The site on this target, an antibiotic biosynthesis monooxygenase from Mucilaginibacter, posed a problem of mixed chemistry. It was a mostly helical surface where small and aliphatic side chains sat among aromatic rings and charges of both signs, so a binder had to cover nonpolar surface while accommodating the polar groups around it.

Target sequence: MSISVVASLECRRDAGNVLSAELRKLVIASQKEDGCINCQVYQSQDQPSHFFIEEEWADDAMLKKHRQTRHYKYFTHILPALLNHPADVKVHKRLN

The starting binder was a 112-residue nanobody: EVQLVESGGGLVQAGGSLRLSCVASGIILEDSIMAWYRQPPGNERDWVATIYRDRTSIADSVKGRFTVSRDNAKNTLYLQMNSLEPEDTATYYCWDPERHIWGQGTLVTVSS

This is the structural model for those sequences.
């Protein structure tokens, strides 16, 4: 059973372009990882400071490997300076 | 062309303080996300601190001892290091994540 990860991000009003660029780099690197089934990032049309990440990983071990990569760690090092509050990250089991 | 030049490293006794500088050219630091990393001898680079505008984030291992700041008029990033320990011995780098540009680094050696 695959693992789905959904993250909601609210950046500072002046950080949208920076966060968007960093998210695109994270997605490109993540899509090259073993066990990455899907990785997509979205920006809200109504509230441009709001971003949404949708990921699907083959299993929990692949998700754990993802979180040990240099590209993930680099992203987590810069992210808190861009956000109004900590990212809301939730892990799910896919039901269909 | 973007250039980052670190300075202020040197030999210091445990318990001492140093302030590192990173002078930038080709970018405006006030509008940039910037970070400090350090590379202990024989080890990988470790994250130390991030700054974006007026917001900072500090690694847990140095929280309360290190502070990051910026002087916009001089386009210079600082790392203030207090209560230094031998484990803080490393080459310290400033980093521009958006452009993936590193400075050449400045060596800090903390003796017991």

Numbering runs sequentially along each chain and follows no antibody scheme. Nothing here was measured: the structures were predicted, and every effect on binding reflects how a model judged the interface.

In the starting model, the binder's CDR2 did much of the work. Tyr52 lay against target Ala15, Val18 and Leu82 and hydrogen-bonded to the Asp14 backbone, while Arg53 and Asp54 formed salt bridges with target Asp14 and Arg12. Binder Ile33, in CDR1, touched target Ile78 and Leu82. Framework Tyr37 and Trp47, with CDR3 Trp95, covered target Tyr74 and His77 between them. A script chose the mutations, applying each set to the incumbent, the best design so far. All mutations were in the binder.

Step 1, Tyr52Arg/Ser57Tyr/Glu98Tyr, underperformed the starting design badly in silico. The model could not place the variant reliably, leaving no new contacts to read. Arginine put a charge where a ring had covered nonpolar target residues, a plausible liability. However, Ser57 had only grazed target Pro80 and Glu98 had rested on Val18, so the bulky tyrosines replacing them could also have contributed.

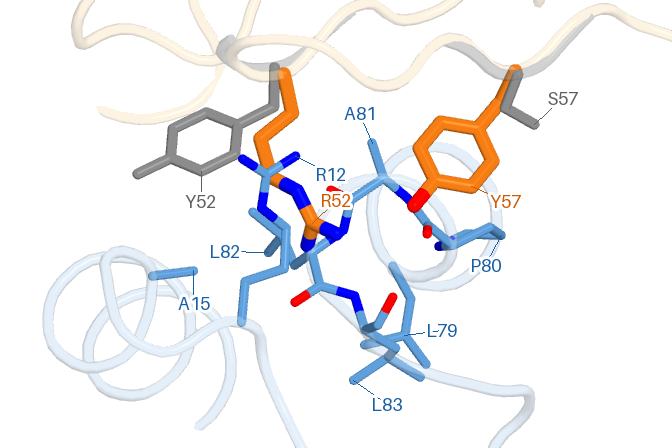
Tyr52Arg and Ser57Tyr laid onto the earlier pose near target Arg12, Ala15, Pro80 and Leu82, with old side chains gray, new ones orange and target residues blue. Dashes in these pictures mark polar contacts in a single prediction; the description keeps to bonds found in a majority of the models.

Step 2, Ile33Phe/Asp54Glu, was computed to be strongly unfavorable. The pose shifted, with Phe33 reaching target Ala15 and Val18, keeping Leu82 and leaving Ile78. Glu54 did not maintain the salt bridge to target Arg12. Binder Trp47 and Thr50 lost their hold on target His77, and Tyr37 traded its original hydrogen bond there for bonds to the His77 and Ile78 backbone. The ring may have been too large for the original arrangement, though it was not tested alone.

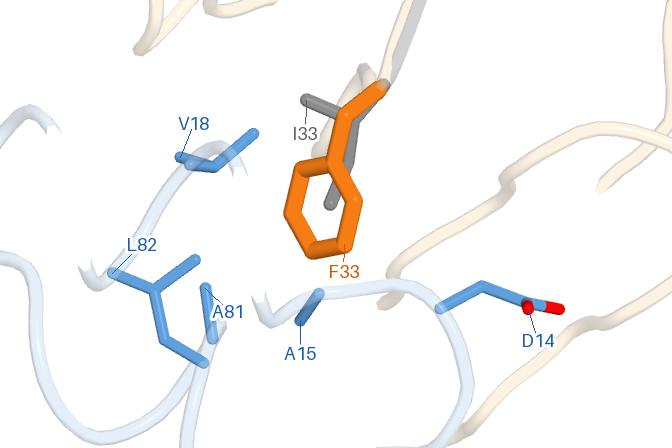
Ile33Phe near target Ala15, Val18 and Leu82, with the old binder laid onto the new pose.

In step 3, Ile33Leu/Tyr52Leu/Asp54Glu underperformed by a wide margin in silico, and no dependable pose emerged. Leu52 remained hydrophobic but lacked the broad face and hydrogen-bonding group of tyrosine. The other two mutations looked conservative, yet they altered the residues that had met target Ile78, Leu82 and Arg12, so the cause stayed open.

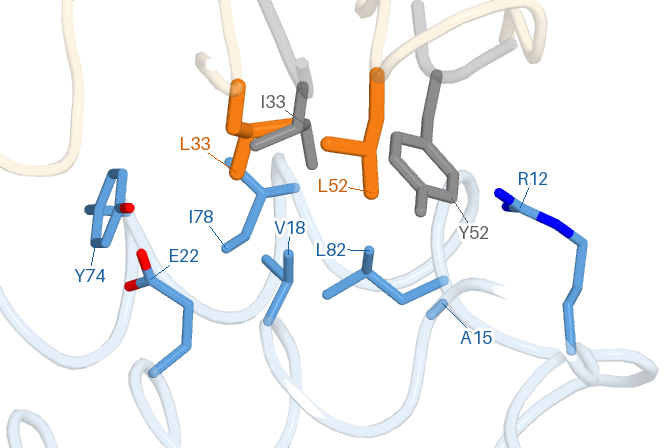
Tyr52Leu and Ile33Leu with target Ala15, Val18, Ile78 and Leu82.

The computed effect of step 4, Tyr52Arg/Pro97Lys, was also very unfavorable. Pro97, in CDR3, had leaned on target Ile78 and made a backbone hydrogen bond to Lys25. With no trustworthy pose, I could only infer that positive charges suited poorly in place of two residues that had covered nonpolar surface.

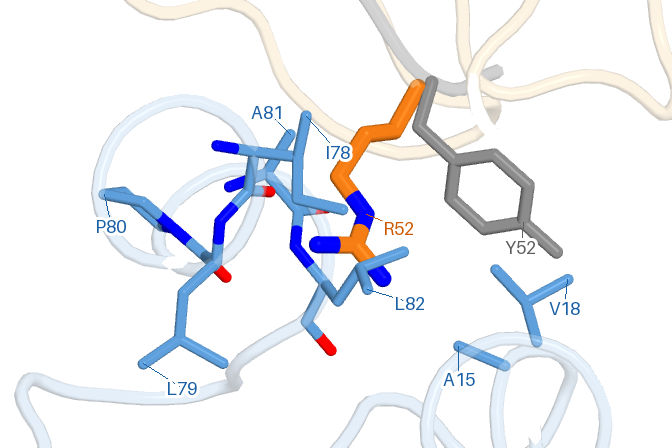
Tyr52Arg laid onto the earlier pose, beside target Ala15, Val18 and Leu82.

Step 5, Ile33Leu/Tyr52Leu/Ser57Asn, heavily underperformed the incumbent in silico. Again the complex was too uncertain to interpret. Asp54 was intact this time, so the loss seen with this leucine pair did not require a change there. Removing the ring at 52 was a reasonable suspect, but the two leucines had not been separated.

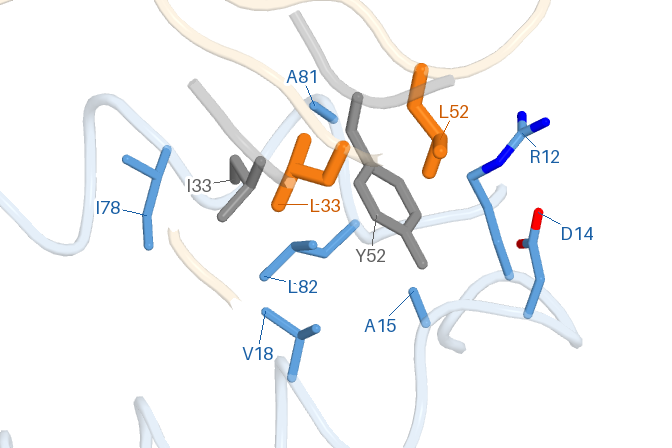
Tyr52Leu and Ile33Leu among target Asp14, Ala15, Val18, Ile78 and Leu82.

Step 6, Thr50Ser/Arg55Phe/Ser57Gly, came out as unfavorable in the computation. Ser50 kept the hydrogen bond to the target His77 backbone but, lacking threonine's methyl group, no longer touched Ile78. Phe55 relieved the like-charge approach of Arg55 to target Arg12 and nestled against Ala15, Ala81 and Leu82, at the price of a hydrogen bond to the Leu83 backbone. Gly57 made only glancing contact. The pose moved, binder Tyr52 left target Leu82, and the Asp54 salt bridge broke. Those losses apparently outweighed the new packing.

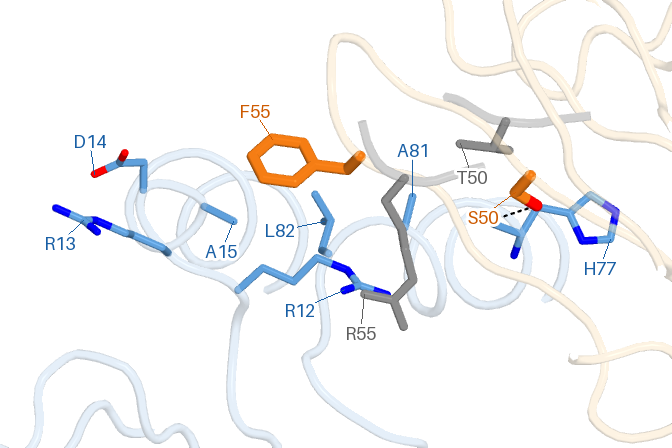
Arg55Phe and Thr50Ser with target Arg12, Ala15, His77, Ala81 and Leu82.

Ile33Val/Asp54Leu/Trp95Met, in step 7, underperformed severely in silico and gave no settled binding mode. Valine offered less reach toward target Ile78 and Leu82, leucine could not form a salt bridge with Arg12, and methionine removed the ring that had met Tyr74. Any of these might have mattered.

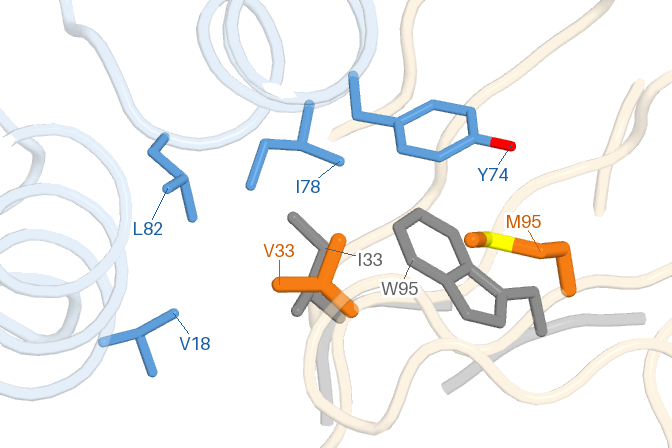
Ile33Val and Trp95Met near target Val18, Tyr74, Ile78 and Leu82.

Step 8, Ile33Gly/Thr50Leu, was computed to be very unfavorable as well. Both original residues had touched target Ile78. Glycine removed one side chain outright, while leucine replaced a small hydroxyl-bearing residue beside the target His77 backbone with a larger nonpolar one. A cavity next to a crowded spot would explain the result, but the model offered no firm pose to check.

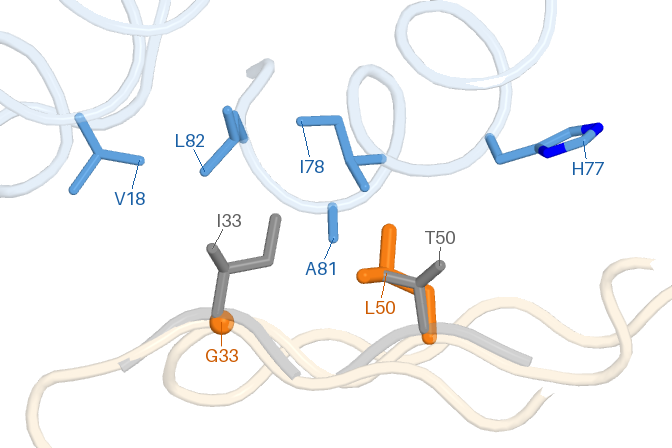
Thr50Leu and Ile33Gly laid onto the earlier pose, near target His77, Ile78 and Leu82.

Step 9, Tyr52Phe/Trp95Phe, performed about level with the incumbent in silico and did not replace it. Phe52 lost the hydrogen bond to the target Asp14 backbone but lay against that residue and still covered Ala15, Val18 and Leu82. Phe95 kept the contact with target Tyr74. This suggested that the rings mattered more than their polar groups, unless opposing effects had cancelled.

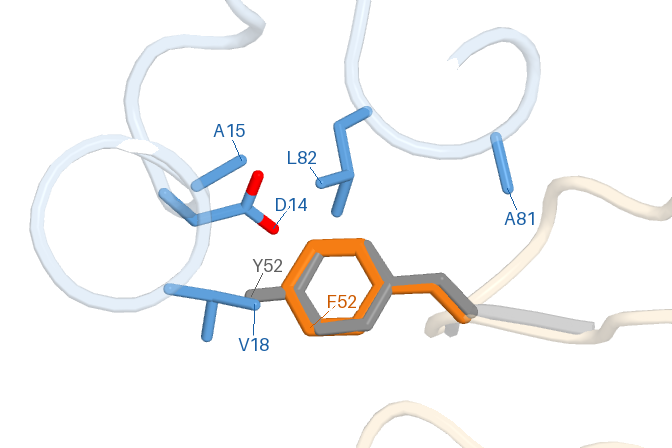
Tyr52Phe with target Asp14, Ala15, Val18 and Leu82.

For step 10, Tyr52Trp/Arg55Ser/Ser57Asn, the computed outcome was strongly unfavorable. No reliable complex was predicted. Position 52 stayed aromatic, though larger, and position 57 stayed polar. Serine was probably too short to replace the contacts of Arg55 with target Ala81 and the Leu83 backbone, but the three effects could not be untangled.

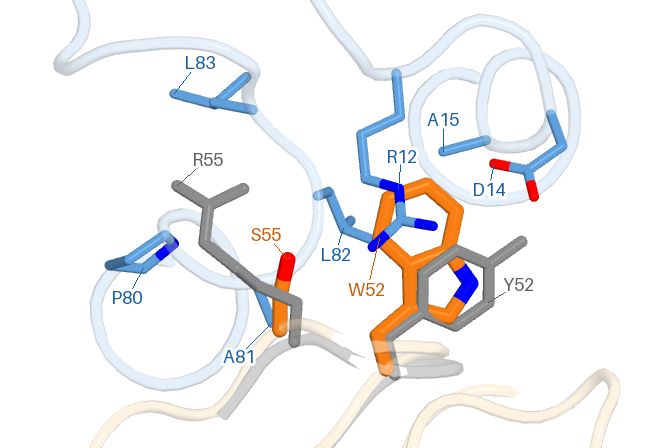
Tyr52Trp and Arg55Ser laid onto the earlier pose, near target Arg12, Ala15, Ala81 and Leu83.

Step 11, Ile28Asn/Tyr52Trp/Ser57Ile, outperformed the incumbent in silico, and all three mutations were carried forward. Trp52 gave up the tyrosine's hydrogen bond but spread across target Asp14, Ala15, Val18, Ala81 and Leu82. Ile57 rested on target Pro80 and Ala81, where serine had hardly reached. Position 28, in CDR1, made no lasting contact before or after. Broader nonpolar coverage was the likely benefit. Tryptophan evidently could fit, which pointed to its companions as the trouble in step 10.

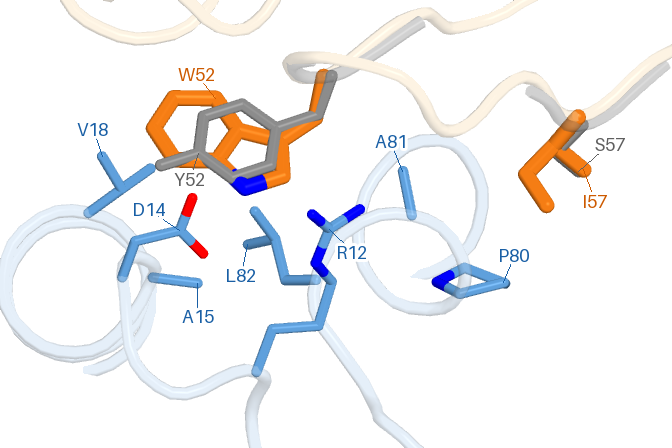
Tyr52Trp and Ser57Ile with target Ala15, Val18, Pro80, Ala81 and Leu82.

Step 12, Ile33Leu/Pro97Val, was computed to be favorable and became the incumbent. Leu33 retained target Ile78 and Leu82 and added Val18, perhaps because leucine branches farther from the backbone. Val97 stayed against target Ile78 but lost the backbone hydrogen bond to Lys25, while binder Glu98 settled against Val18. Leucine's acceptance at 33, albeit in a new background, made Leu52 the likelier problem in steps 3 and 5.

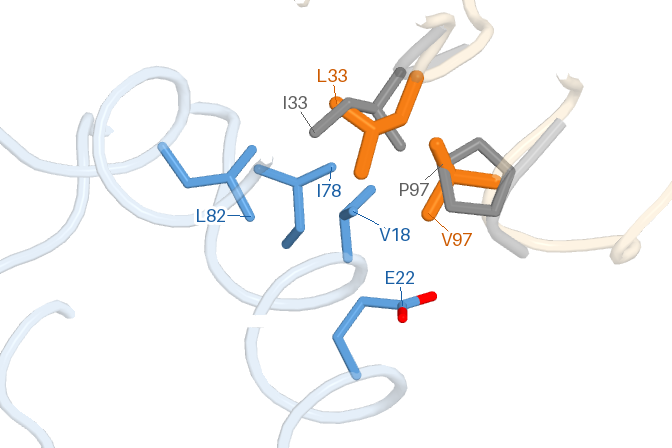
Ile33Leu and Pro97Val near target Val18, Glu22, Ile78 and Leu82.

In step 13, Asp54Glu/Ile57Gln/Glu98Tyr sharply underperformed the new incumbent in silico. Glu54 preserved the salt bridge with target Arg12, but Gln57 touched only Pro80 and let go of Ala81. Tyr98 kept a backbone hydrogen bond to target Lys25 while contacting Ala21 instead of Val18, and binder Tyr37 lost its packing against His77. Thinner nonpolar contact may have contributed, although these modest changes did not fully explain so large a drop.

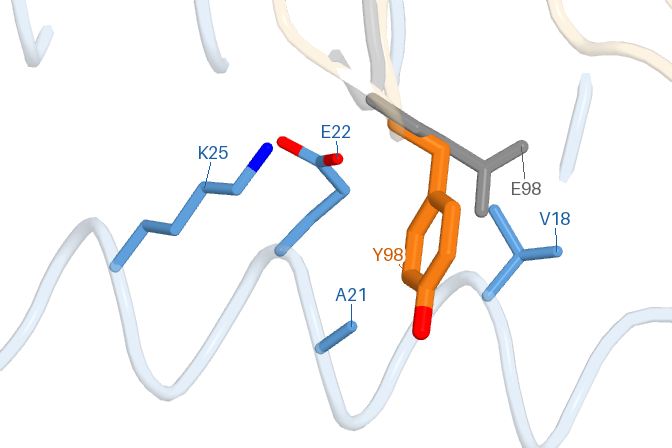
Glu98Tyr with target Val18, Ala21, Glu22 and Lys25.

Step 14, Leu33Glu/Trp52Asn, proved highly unfavorable in the computation, with no credible pose. Both original side chains had covered target Val18 and Leu82. Burying a carboxylate and a small amide there would cost hydration with little in return, and Glu33 may also have been repelled by target Glu22.

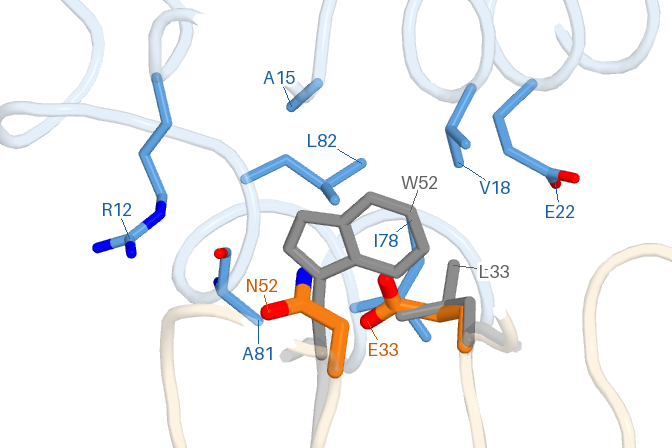
Trp52Asn and Leu33Glu laid onto the earlier pose, near target Val18, Glu22, Ile78 and Leu82.

Step 15, Glu30Asp/Val97Ser/Glu98Lys, outperformed the incumbent in silico and took its place. Ser97 exchanged valine's contact with target Ile78 for a hydrogen bond to Glu22 and restored the backbone bond to Lys25. Lys98 left target Val18 but kept its own backbone bond to Lys25. Its positive charge may have suited the neighborhood of Glu22, though no salt bridge appeared. Binder Trp95 now reached Ile78, Leu33 touched Glu22 and Trp52 met Asp14, while position 30 stayed clear of the target. The polar contacts were a plausible source of the gain, but no mutation was isolated.

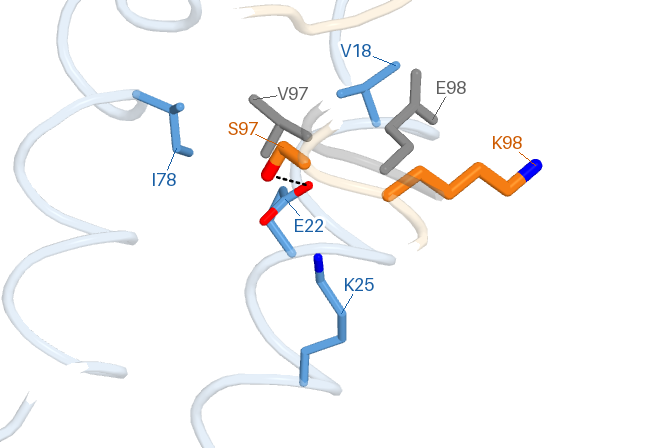
Val97Ser and Glu98Lys with target Val18, Glu22, Lys25 and Ile78.

Arg53Asn/Arg55Lys, in step 16, was computed to be strongly unfavorable, and the binder could not be placed with confidence. Asparagine could not reproduce the salt bridge to target Asp14. Lysine kept the charge at 55 but lacked the guanidinium group, which probably supplied the hydrogen bonds to the target Pro80 and Leu83 backbone.

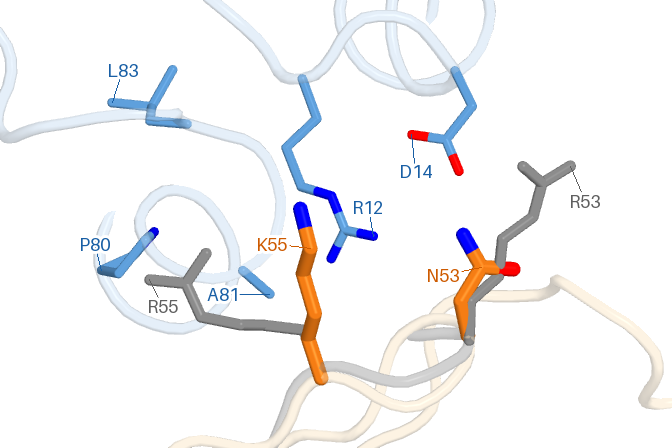
Arg55Lys and Arg53Asn laid onto the earlier pose, near target Arg12, Asp14, Pro80 and Leu83.

Step 17, Leu33Ser/Trp52Tyr/Arg53Tyr, underperformed in silico. The nanobody adopted a different pose, with Ser33 against target His77 and Tyr52 against Tyr74 and His77, both hydrogen-bonding to that histidine residue. Tyr53 found no stable partner. Since tyrosine at 52 had supported the original pose, losing the Leu33 packing and the Arg53 salt bridge seemed the likelier cause.

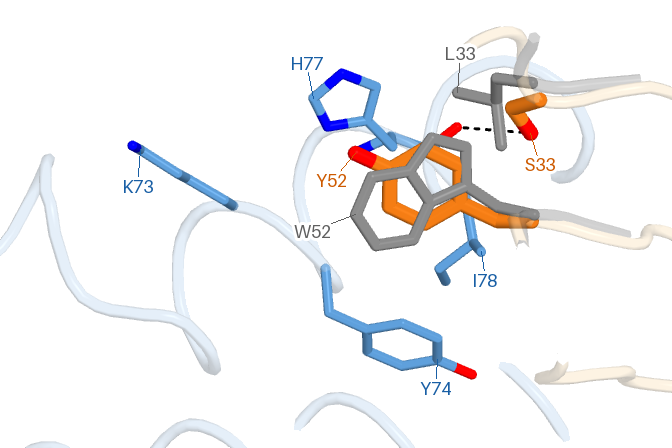
Trp52Tyr and Leu33Ser near target Tyr74, His77 and Ile78, with the old binder laid onto the new pose.

Step 18, Arg53Ile/Asp54Leu/Ser97Asn, underperformed greatly in silico and yielded no interpretable pose. The aliphatic residues removed the charged partners of target Asp14 and Arg12, which probably hurt. Asparagine may also have fitted poorly where serine had bonded to target Glu22.

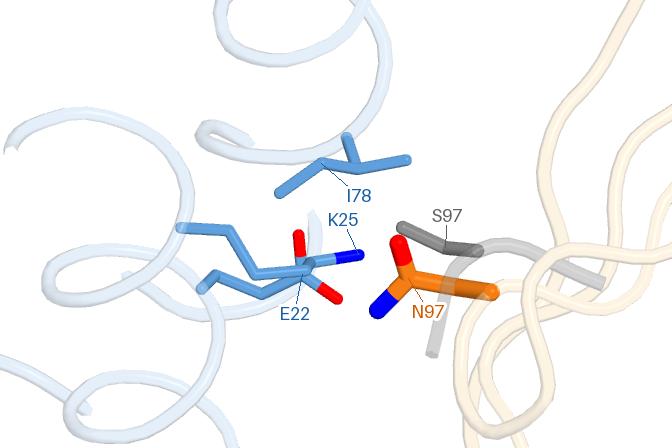
Ser97Asn laid onto the earlier pose, beside target Glu22, Lys25 and Ile78.

The best design overall was the one from step 15, which far outperformed the start in silico and had a confidently predicted interface. It carried Ile28Asn/Glu30Asp/Ile33Leu/Tyr52Trp/Ser57Ile/Pro97Ser/Glu98Lys.

Final sequence: EVQLVESGGGLVQAGGSLRLSCVASGINLDDSLMAWYRQPPGNERDWVATIWRDRTIIADSVKGRFTVSRDNAKNTLYLQMNSLEPEDTATYYCWDSKRHIWGQGTLVTVSS

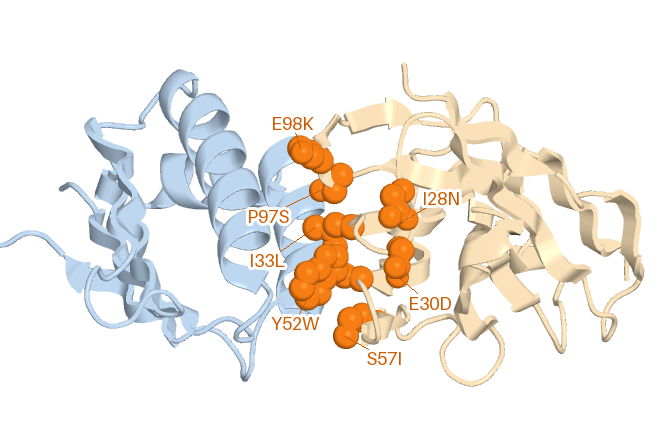
The whole final complex, with the target pale blue, the binder pale orange and side chains that differ from the start as orange spheres.

For this target, the predictions favored a nonpolar center with matched polar edges. The center took an aromatic ring at binder position 52, tryptophan in the best design, over target Ala15, Val18 and Leu82. It also took a leucine-sized aliphatic residue at 33 against Ile78 and Leu82, and isoleucine at 57 over Pro80 and Ala81. Binder Tyr37, Trp47, Thr50, a ring at 95, His100 and Trp102 together covered target Tyr74, His77 and Ile78. At the edges, the models favored Arg53 opposite target Asp14, Asp54 opposite Arg12, and Arg55 along the Pro80 and Leu83 backbone despite the like charge nearby. Ser97 paired with target Glu22, while the backbone at 97 and 98 held Lys25.

Although every mutation was tested in combination, the predictions argued against nonaromatic residues at 52, against shrinking, charging or greatly enlarging 33, and against disturbing the charged run from 53 to 55, even with conservative replacements.